The site on this DUF3368 domain-containing protein poses a mixed chemical problem. A cluster of carboxylates lies beside a loop that exposes a tyrosine ring, threonines and bare backbone, and a binder has to make up for the water it strips from these polar groups. Here the binder is an antibody Fv. All structures and binding outcomes are computational estimates, and none has been measured.

Target: MESKAVIDIGPVIHLTEIKAITTLRIFNEIITPTEVSKELIRSNIIIPEFIKIISVNSGNKKLIEILANQYSLDMGEAEAIALAKQEKMEYLLTDDLDARIVAKKYSLKVHGTVGILIRAFREGIITKEETIKKLRELASESTLYITKTLIEQAVRAITNYKN

Starting Fv: VH: QVQLVQSGAEVKKPGSSVKVSCKASGYTSTLGIIHWVRQAPGQGLEWMGIIYSTNGEAYYNQRFKGRVTITADESTSTAYMELSSLRSEDTAVYYCARQKQSKFSIMYWGQGTLVTVSS VL: DIVMTQTPLSLSVTPGQPASISCRSSQSVLWGIGSNALHWYLQKPGQSPQLLIYKASNRASGVPDRFSGSGSGTDFTLKISRVEAEDVGVYYCMQSLGNSGTFGQGTKLEIK

The predicted pose of the binder on its target:
């Protein structure tokens, strides 16, 4: 049984910035809505082949409006949650605080970029040394807003990980 | 929608301190990452600092060296900026503003708080 | 410290005509492999600033397509293809590297 996810713009950009996009292979299937793909293209980010672009159907347009207007979500975030409901996906991948809170109300499991790296380590996709390097690169080489304290806490947890 | 509501205007004497509050409201009502920016009369915007509300970690513009303290109270969804040793040059409108991670930038601004420093 | 320099500082435009505002940083604001930590804001008279463009070229939600941003590294441009009366205000560029921030001086746009 392997995990399926909808991905928002944040983890795509940040994993690209630190050259760790292959850590997304912890998921068997990753999809993204068309609004997220448009924003990635405008940002000159190459969308990995293994991420499929799926449209939200017309039956979910009202839900997108509610998510955007009432929950402080942008269109990409709103489409990602609606797409997860439409395609019955288990995970939403996002770094945005508002999107994480709303996703949990819709019973979605959530990973941000740090969580993706940690899970990739636990699943043996990347080594302990590689994980620590990539975590530190999030602070120094990416546009993710994150504190050095949180990064070093994650590094310590990886360093001390036993089985 | 996320809304940031700031405390009211203040008049202060030189040498005193001011503490401006910024309350997040709206459907999620979470603070997240809050910036503080000021604007003196007839002048441009000046960035003062940033706070991560989840762990209270703050980073400051060195220009204010030791005079600015930014804090957050998650239980009330309120951020605070305190400026000490006030001078007449600190007369300004003070804004709080919330980061939107999906935009990688400041997106939501409070209404501003005028602080006037005069004897 | 990164210095952000805007030109011009004041601009008077006939409605329907284009406008262009330049922002130059003293250091590159290119973060990572291609992310420019450069944003544009508009402050209309009597209002708080509002986000127009993030990461050099991306329009914020609700911003008309007559606004566009371009540039990389140290040199950035905001263009308005056809200025309208509602575009009056002060435009700021801002860099946001490393949990820091710096605004340009601002460019005041007026209608002739």
């Amino acid at each position: 049984m392997e995990s399926k996810a909808v991905i928002d713009i944040g983890p795509v950009i940040h994993l690209t910035e630190i050259k760790a996009i292959t850590t997304l292979r912890i998921f068997n299937e990753i999809i993204t809505p068309t609004e997220v793909s448009k924003e990635l293209i405008r940002s000159n980010i190459i969308i990995p082949e293994f991420i499929k672009i799926i449209s939200v159907n017309s039956g979910n347009k009202k839900l997108i409006e509610i998510l955007a207007n009432q929950y402080s979500l942008d269109m990409g975030e709103a489409e990602a949650i609606a797409l997860a409901k439409q395609e019955k996906m288990e995970y939403l991948l996002t770094d945005d605080l508002d999107a994480r809170i709303v996703a949990k109300k819709y019973s979605l499991k959530v990973h941000g970029t740090v969580g993706i790296l940690i899970r990739a380590f636990r699943e043996g996709i990347i080594t302990k040394e590689e994980t620590i390097k990539k975590l530190r690169e999030l602070a120094s080489e990416s546009t993710l807003y994150i504190t050095k304290t949180l990064i070093e806490q994650a590094v310590r947890a990886i360093t001390n990980y036993k089985n | 929608q996320v809304q940031l509501v700031q405390s009211g205007a203040e008049v202060k004497k030189p040498g005193s301190s001011v503490k401006v509050s910024c309350k997040a409201s709206g459907y999620t009502s979470t603070l997240g990452i809050i910036h503080w920016v000021r604007q003196a009369p007839g002048q441009g915007l000046e960035w003062m600092g940033i706070i991560y509300s989840t762990n209270g970690e703050a980073y400051y513009n060195q220009r204010f060296k030791g005079r600015v303290t930014i804090t957050a109270d998650e239980s009330t969804s309120t951020a605070y900026m305190e400026l000490s040793s006030l001078r007449s040059e600190d007369t300004a409108v003070y804004y709080c503003a919330r980061q939107k991670q999906s935009k990688f930038s400041i997106m939501y601004w409070g209404q501003g708080t005028l602080v006037t420093v005069s004897s | 410290d990164i210095v952000m320099t805007q030109t011009p500082l004041s601009l008077s435009v006939t409605p329907g005509q284009p406008a262009s505002i330049s922002c130059r940083s003293s250091q590159s604001v290119l973060w990572g492999i291609g992310s420019n930590a450069l944003h544009w804001y508009l402050q209309k008279p009597g209002q708080s600033p509002q986000l127009l463009i993030y990461k050099a070229s991306n329009r914020a939600s609700g911003v008309p397509d007559r606004f566009s941003g371009s540039g990389s590294g140290t040199d950035f441009t905001l263009k308005i293809s056809r200025v309208e009366a509602e575009d009056v205000g002060v435009y700021y560029c801002m860099q946001s590297l490393g949990n820091s921030g710096t605004f340009g001086q601002g460019t005041k746009l007026e209608i002739k």

Binder residues carry H: or L: for the heavy or light chain, and target residues have no prefix. Numbering is sequential along each chain. Each mutant is made from, and compared with, the template, meaning the best design so far.

At the start, CDR-H3 faces the acids: H:Arg98 pairs with Asp98, H:Lys100 with Glu77, Asp96 and Asp98, and H:Lys103 with Asp74. CDR-H2 lies along the stretch from Tyr145 to Thr149, while L:Trp31 covers Ser142 and Thr143.

## Mutant 1: L:Gly34 and L:Ser35

L:Gly34Ser with L:Ser35Phe, both in CDR-L1, is predicted to weaken binding. The glycine has no steady partner, whereas the new serine hydrogen-bonds to the Ser43 backbone. The phenylalanine rests against Thr143, which L:Ser35 only grazes. Although H:Tyr27 loses contact with Gln70, the local changes look like gains and do not explain the result.

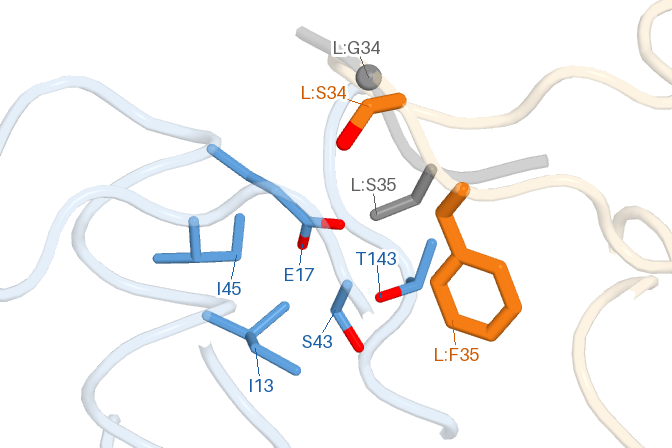
L:Gly34Ser and L:Ser35Phe, with old side chains in gray, new ones in orange, and target residues including Ser43 and Thr143 in blue. Each close-up shows one of several predicted models, with close polar atoms joined by dashes; the description keeps to bonds found in a majority of the models.

## Mutant 2: H:Glu57

H:Glu57Asp leaves predicted binding essentially unchanged, so the template stays. The shorter acid in CDR-H2 keeps the hydrogen bonds to Thr147 and Thr149 and still lies against Thr147, suggesting some latitude in side-chain length.

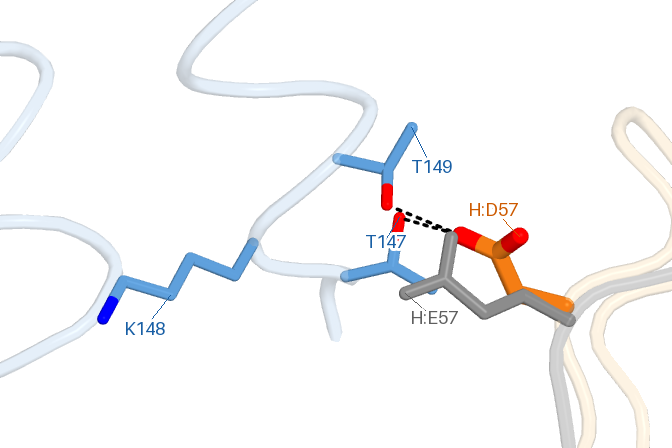
H:Glu57Asp beside Thr147, Lys148 and Thr149.

## Mutant 3: H:Ile33 and H:Lys100

The mutant carrying H:Ile33Leu and H:Lys100His is expected to be a much weaker binder. Leucine in CDR-H1 makes fuller contact with Tyr145, but histidine replaces the lysine's salt bridges with just a hydrogen bond to Glu77. Shorter and mostly neutral, histidine is a poor counterion for clustered acids. That is the likelier cause, though the substitutions are not separated.

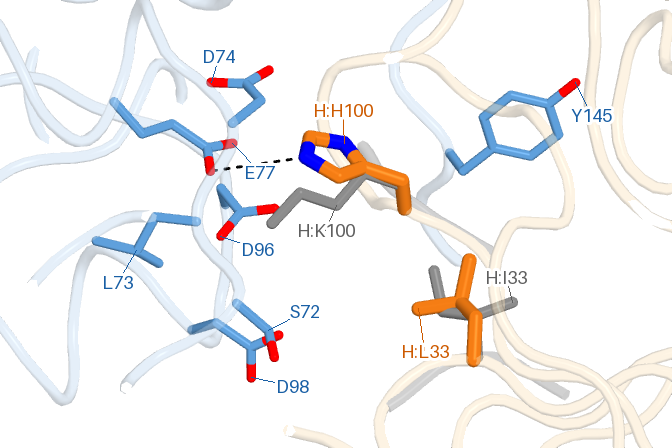
H:Ile33Leu and H:Lys100His with Glu77, Asp96, Asp98 and Tyr145.

## Mutant 4: H:Asn55 and L:Trp31

Together, H:Asn55Phe and L:Trp31Gln are predicted to weaken binding greatly. In CDR-H2, phenylalanine trades a hydrogen bond to Thr147 for contact with Leu150. Glutamine still reaches Thr143, but loses the tryptophan's packing and backbone hydrogen bond at Ser142. Each substitution removes a polar anchor, so either could be responsible.

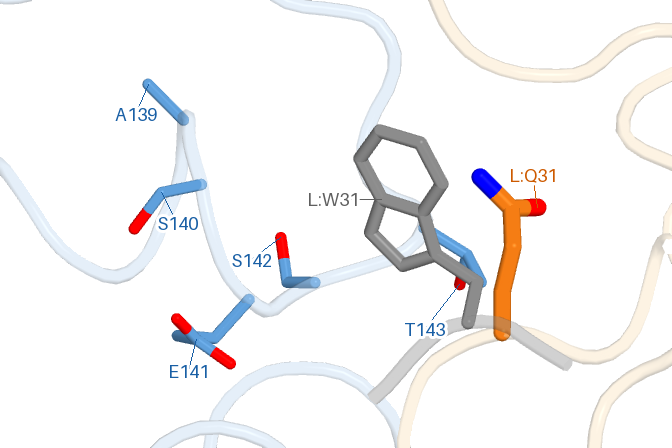
L:Trp31Gln next to the target segment from Ala139 to Thr143.

## Mutant 5: H:Tyr108 and L:Trp31

Combining H:Tyr108Ser with L:Trp31Thr is expected to give a far weaker binder. In the template, H:Tyr108 of CDR-H3 only brushes Ser72, while the indole covers Ser142 and Thr143. The mutant cannot be placed reliably on the target, so its contacts are unknown. Loss of the indole is a plausible cause, but the tyrosine may matter too.

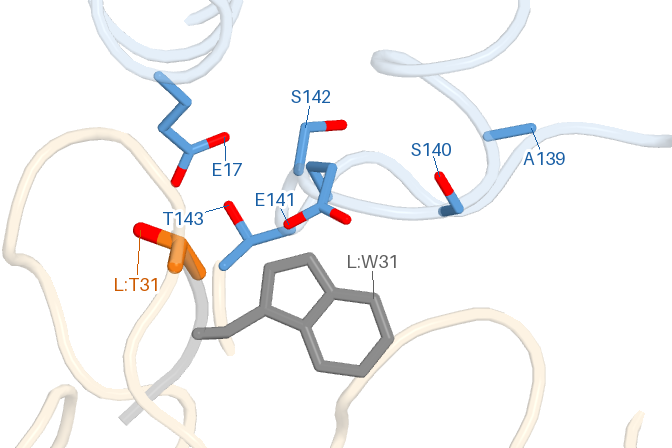
L:Trp31Thr with Glu17, Ser142 and Thr143.

## Mutant 6: H:Asn55 and H:Ser102

H:Asn55Asp with H:Ser102Arg is predicted to strengthen binding, and both enter the template. Where serine hydrogen-bonds to Asp74 and Glu77, arginine reaches from CDR-H3 to form salt bridges with Asp8, Glu39 and Asp74, lying against Ile9, Gly76, Glu77 and Asp96. The aspartate keeps the hydrogen bond to Thr147 and sits more snugly against it. A guanidinium shared among carboxylates is the more persuasive explanation, although the aspartate may contribute.

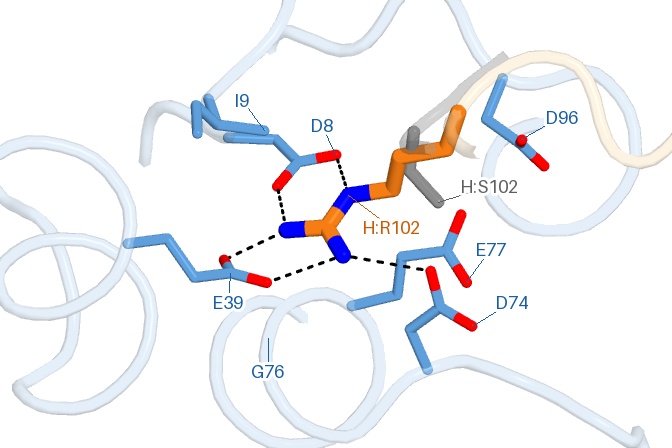
H:Ser102Arg among Asp8, Glu39, Asp74, Glu77 and Asp96.

## Mutant 7: H:Tyr59

With H:Tyr59Arg, the Fv is expected to be a weaker binder. In the current template this CDR-H2 tyrosine hydrogen-bonds to the Lys148 backbone, whereas arginine finds no lasting partner. H:Tyr52 and H:Glu57 also lose their bonds to the backbone of Ile146 and Thr149, respectively, which suggests that the loop as a whole sits less well.

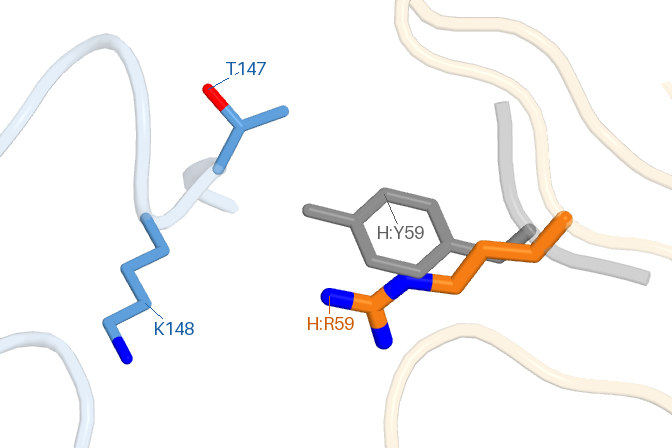
H:Tyr59Arg near Thr147 and Lys148.

## Mutant 8: L:Leu97

L:Leu97Lys, in CDR-L3, is expected to make a stronger binder and is carried forward. Neither side chain touches the target consistently. Elsewhere, H:Arg102 gains a salt bridge to Glu77 and the H:Phe104 backbone bonds to Tyr145, while some contacts with Ile9 and Asp96 lapse. Long-range attraction to an acidic site may help, but the contacts offer no clear explanation.

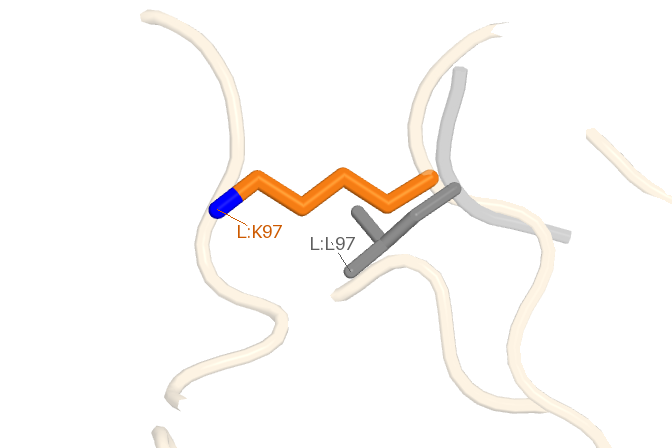
L:Leu97Lys, with no target residue near enough to be drawn.

## Mutant 9: H:Asp55 and L:Gly98

Pairing H:Asp55Pro with L:Gly98Arg makes little difference to predicted binding, and neither is kept. The CDR-L3 glycine scarcely reaches Tyr145, while arginine lies against it and hydrogen-bonds to the backbone of Leu138, Ala139, Ser142 and Leu144. Proline touches Thr147, Thr149 and Leu150 but gives up the bond to Thr147. H:Tyr52 and H:Tyr59 also lose their bonds to target backbone, so gains and losses may cancel.

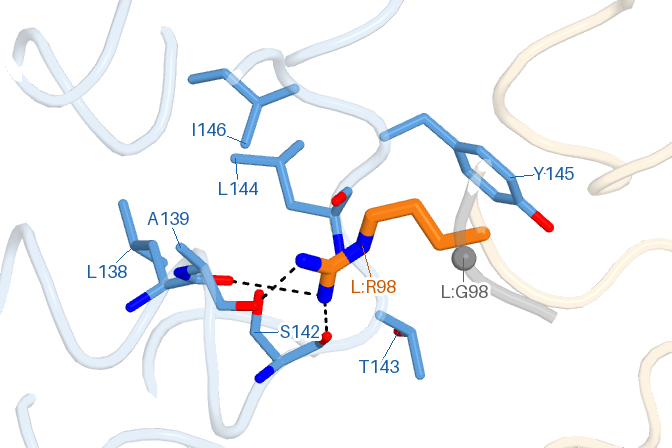
L:Gly98Arg with Leu138, Ala139, Ser142, Leu144 and Tyr145.

## Mutant 10: H:Gly32 and H:Tyr52

H:Gly32Arg and H:Tyr52Asn are jointly predicted to weaken binding sharply. In CDR-H1, arginine builds on the glycine's marginal contact with target Leu97 and adds a salt bridge to Asp98. Asparagine, however, only skims Thr147, where the tyrosine spans Tyr145 to Thr147 and bonds to the Ile146 backbone. H:Glu57 loses its hold as well. The missing ring probably costs more than the salt bridge returns, though replacing a glycine may carry its own penalty.

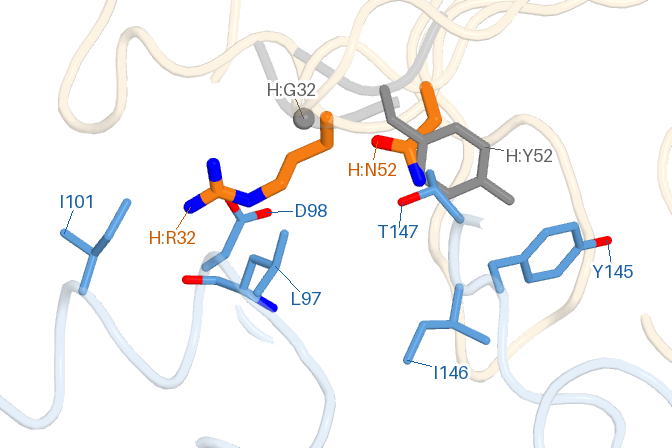
H:Gly32Arg and H:Tyr52Asn with target Leu97, Asp98 and Tyr145 to Thr147.

## Mutant 11: H:Asp55 and H:Lys100

H:Asp55Ser plus H:Lys100His is expected to yield a much weaker binder. Serine loses the hydrogen bond to Thr147 and most of the contact. Histidine bonds to Asp74 but forfeits the salt bridges to Glu77, Asp96 and Asp98. This again suggests a need for charge at H:100, with a possible added cost in CDR-H2.

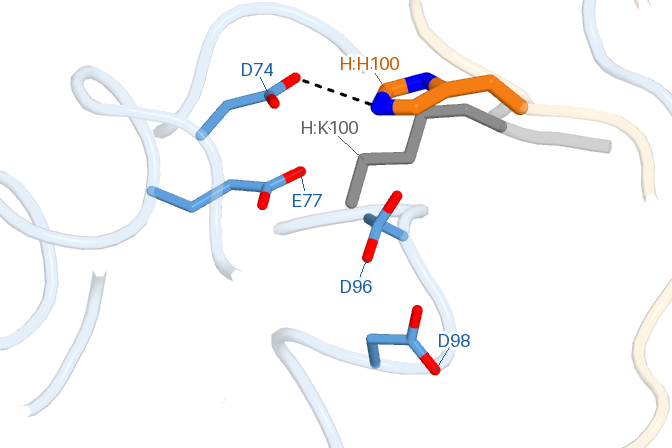
H:Lys100His amid Asp74, Glu77, Asp96 and Asp98.

## Mutant 12: H:Glu57

The charge reversal H:Glu57Arg is predicted to weaken binding. Arginine still leans on Thr147 and hydrogen-bonds to the Thr149 side chain, but the bond to that residue's backbone disappears. A carboxylate can accept a hydrogen bond from a backbone amide and a guanidinium cannot. Nearby Lys148 may also favor an acid, which would fit the earlier tolerance of aspartate.

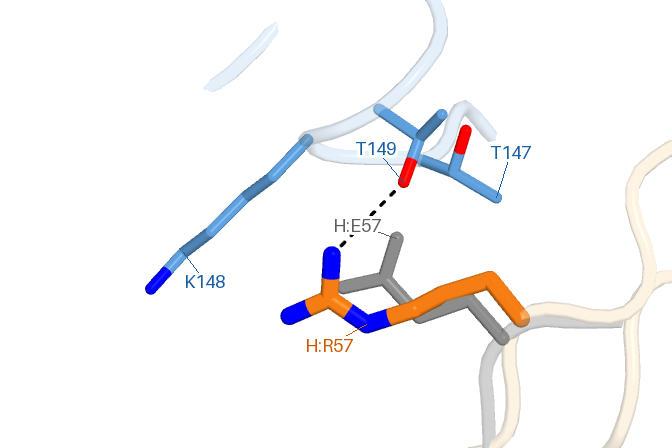
H:Glu57Arg alongside Thr147, Lys148 and Thr149.

## Mutant 13: L:Trp31 and L:Ser96

With L:Trp31Tyr and L:Ser96Asn, predicted binding stays about level, and the template is retained. By now the tryptophan lies against Thr143 and Tyr145, and tyrosine keeps the Thr143 contact. In CDR-L3, asparagine preserves the serine's hydrogen bonding to Tyr145. Set beside the glutamine and threonine mutants, this suggests that an aromatic ring matters at L:31, although each comparison includes a second substitution.

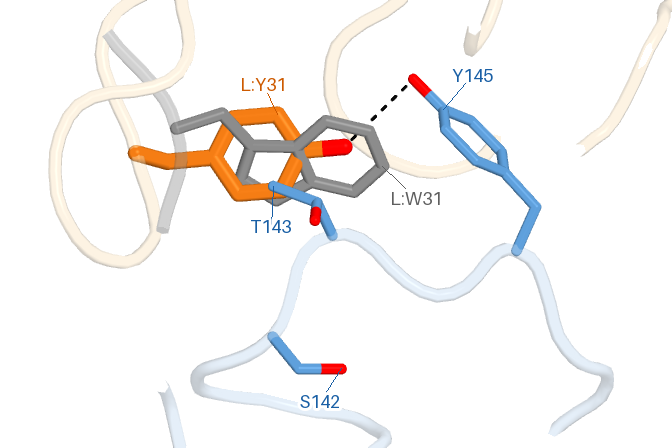
L:Trp31Tyr by Ser142, Thr143 and Tyr145.

## Mutant 14: H:Glu57 and H:Lys100

The mutant with H:Glu57Thr and H:Lys100His is expected to be a weaker binder. Threonine keeps the contact with Thr147 and the side-chain bond to Thr149, but not the backbone bond. Histidine once more exchanges the salt bridges for a hydrogen bond to Asp74. Every mutant carrying it falls behind, though the contacts do not make clear why this drop is smaller.

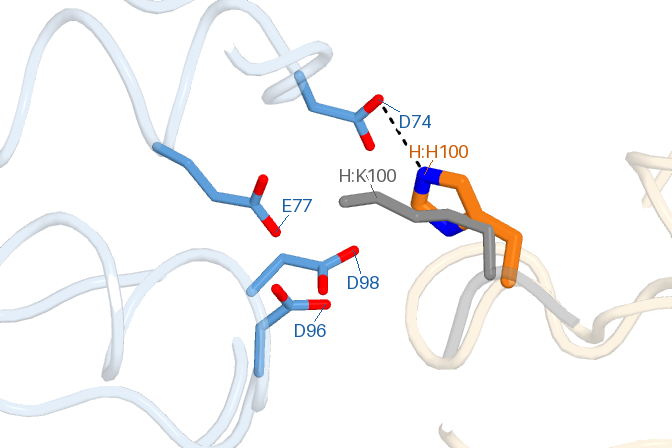
H:Lys100His with the target acids Asp74, Glu77, Asp96 and Asp98.

## Mutant 15: H:Tyr59 and L:Ile33

H:Tyr59Gln combined with L:Ile33His is predicted to weaken binding. In CDR-L1, histidine gains a hydrogen bond to Glu17 and stays against Ile45, but loses the isoleucine's contact with Thr16. Glutamine drops the bond to the Lys148 backbone, and H:Tyr52 comes away from Ile146. The resemblance to H:Tyr59Arg hints that one tyrosine helps position the other, without clearing the histidine of a part.

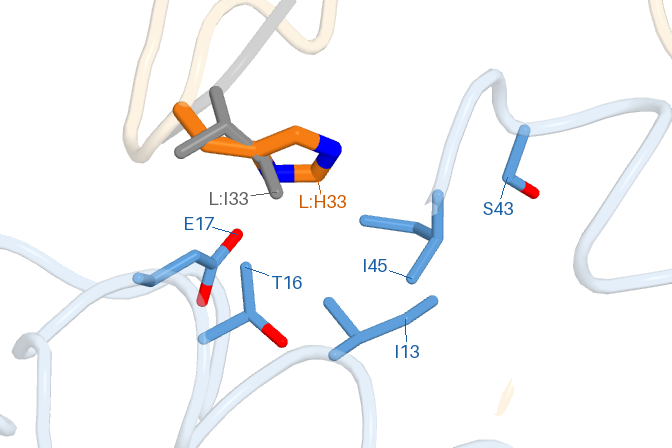
L:Ile33His near Thr16, Glu17 and Ile45.

## Mutant 16: H:Gln99 and H:Phe104

H:Gln99Leu and H:Phe104Leu, both in CDR-H3, are predicted to strengthen binding and join the template. Like the residues they replace, both leucines touch Tyr145, and H:Leu104 also meets Thr143. Between them, H:Gln101 gains contact with His14 and Asp95. Several hydrogen bonds lapse, as does the salt bridge from H:Lys100 to Asp96. Aliphatic side chains may seat the loop better around Tyr145, but neither substitution can be credited alone.

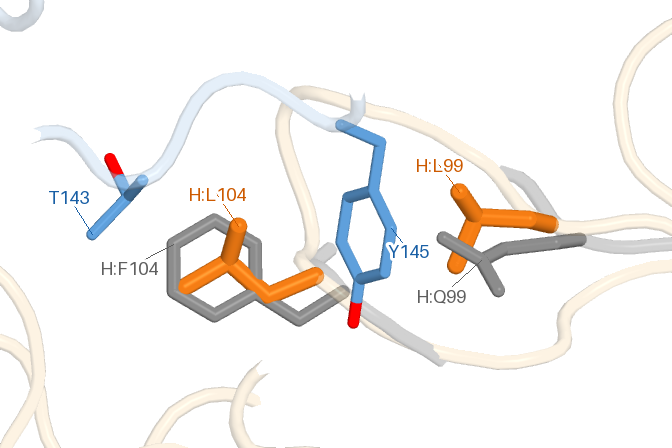
H:Gln99Leu and H:Phe104Leu beside Thr143 and Tyr145.

## The resulting design

Mutant 16 is the best of the series, carrying H:Asn55Asp, H:Gln99Leu, H:Ser102Arg, H:Phe104Leu and L:Leu97Lys. It is expected to be a much stronger binder than the starting Fv, and its interface is modelled with confidence.

Final Fv: VH: QVQLVQSGAEVKKPGSSVKVSCKASGYTSTLGIIHWVRQAPGQGLEWMGIIYSTDGEAYYNQRFKGRVTITADESTSTAYMELSSLRSEDTAVYYCARLKQRKLSIMYWGQGTLVTVSS VL: DIVMTQTPLSLSVTPGQPASISCRSSQSVLWGIGSNALHWYLQKPGQSPQLLIYKASNRASGVPDRFSGSGSGTDFTLKISRVEAEDVGVYYCMQSKGNSGTFGQGTKLEIK

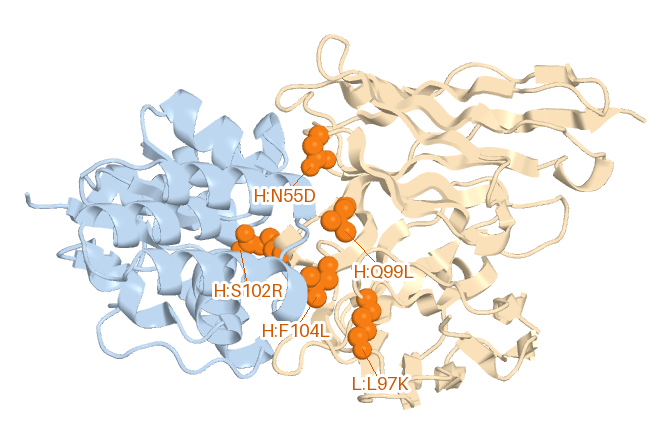
The whole final complex, with the target pale blue, the binder pale orange, and side chains that differ from the start as orange spheres.

## What the target wants

The predictions favor long, positively charged side chains where CDR-H3 meets the acids. In the best design, H:Arg102 engages Asp8, Glu39, Asp74, Glu77 and Asp96, supported by H:Arg98, H:Lys100 and H:Lys103. Around the Tyr145 loop, they favor aromatic rings at H:52, H:59 and L:31, and the leucine pair at H:99 and H:104. Acids at H:55 and H:57 suit the hydrogen-bond donors of Thr147 and Thr149, and lysine is preferred to leucine at L:97 despite making no steady contact.

The predictions argue against histidine at H:100 and smaller polar residues in place of the aromatics, though most of that evidence comes from paired substitutions. They also discourage adding positive charge indiscriminately: arginine is disfavored at H:57 and H:59, and fits best where it reaches into the carboxylate cluster while the contacts along the Tyr145 loop stay intact.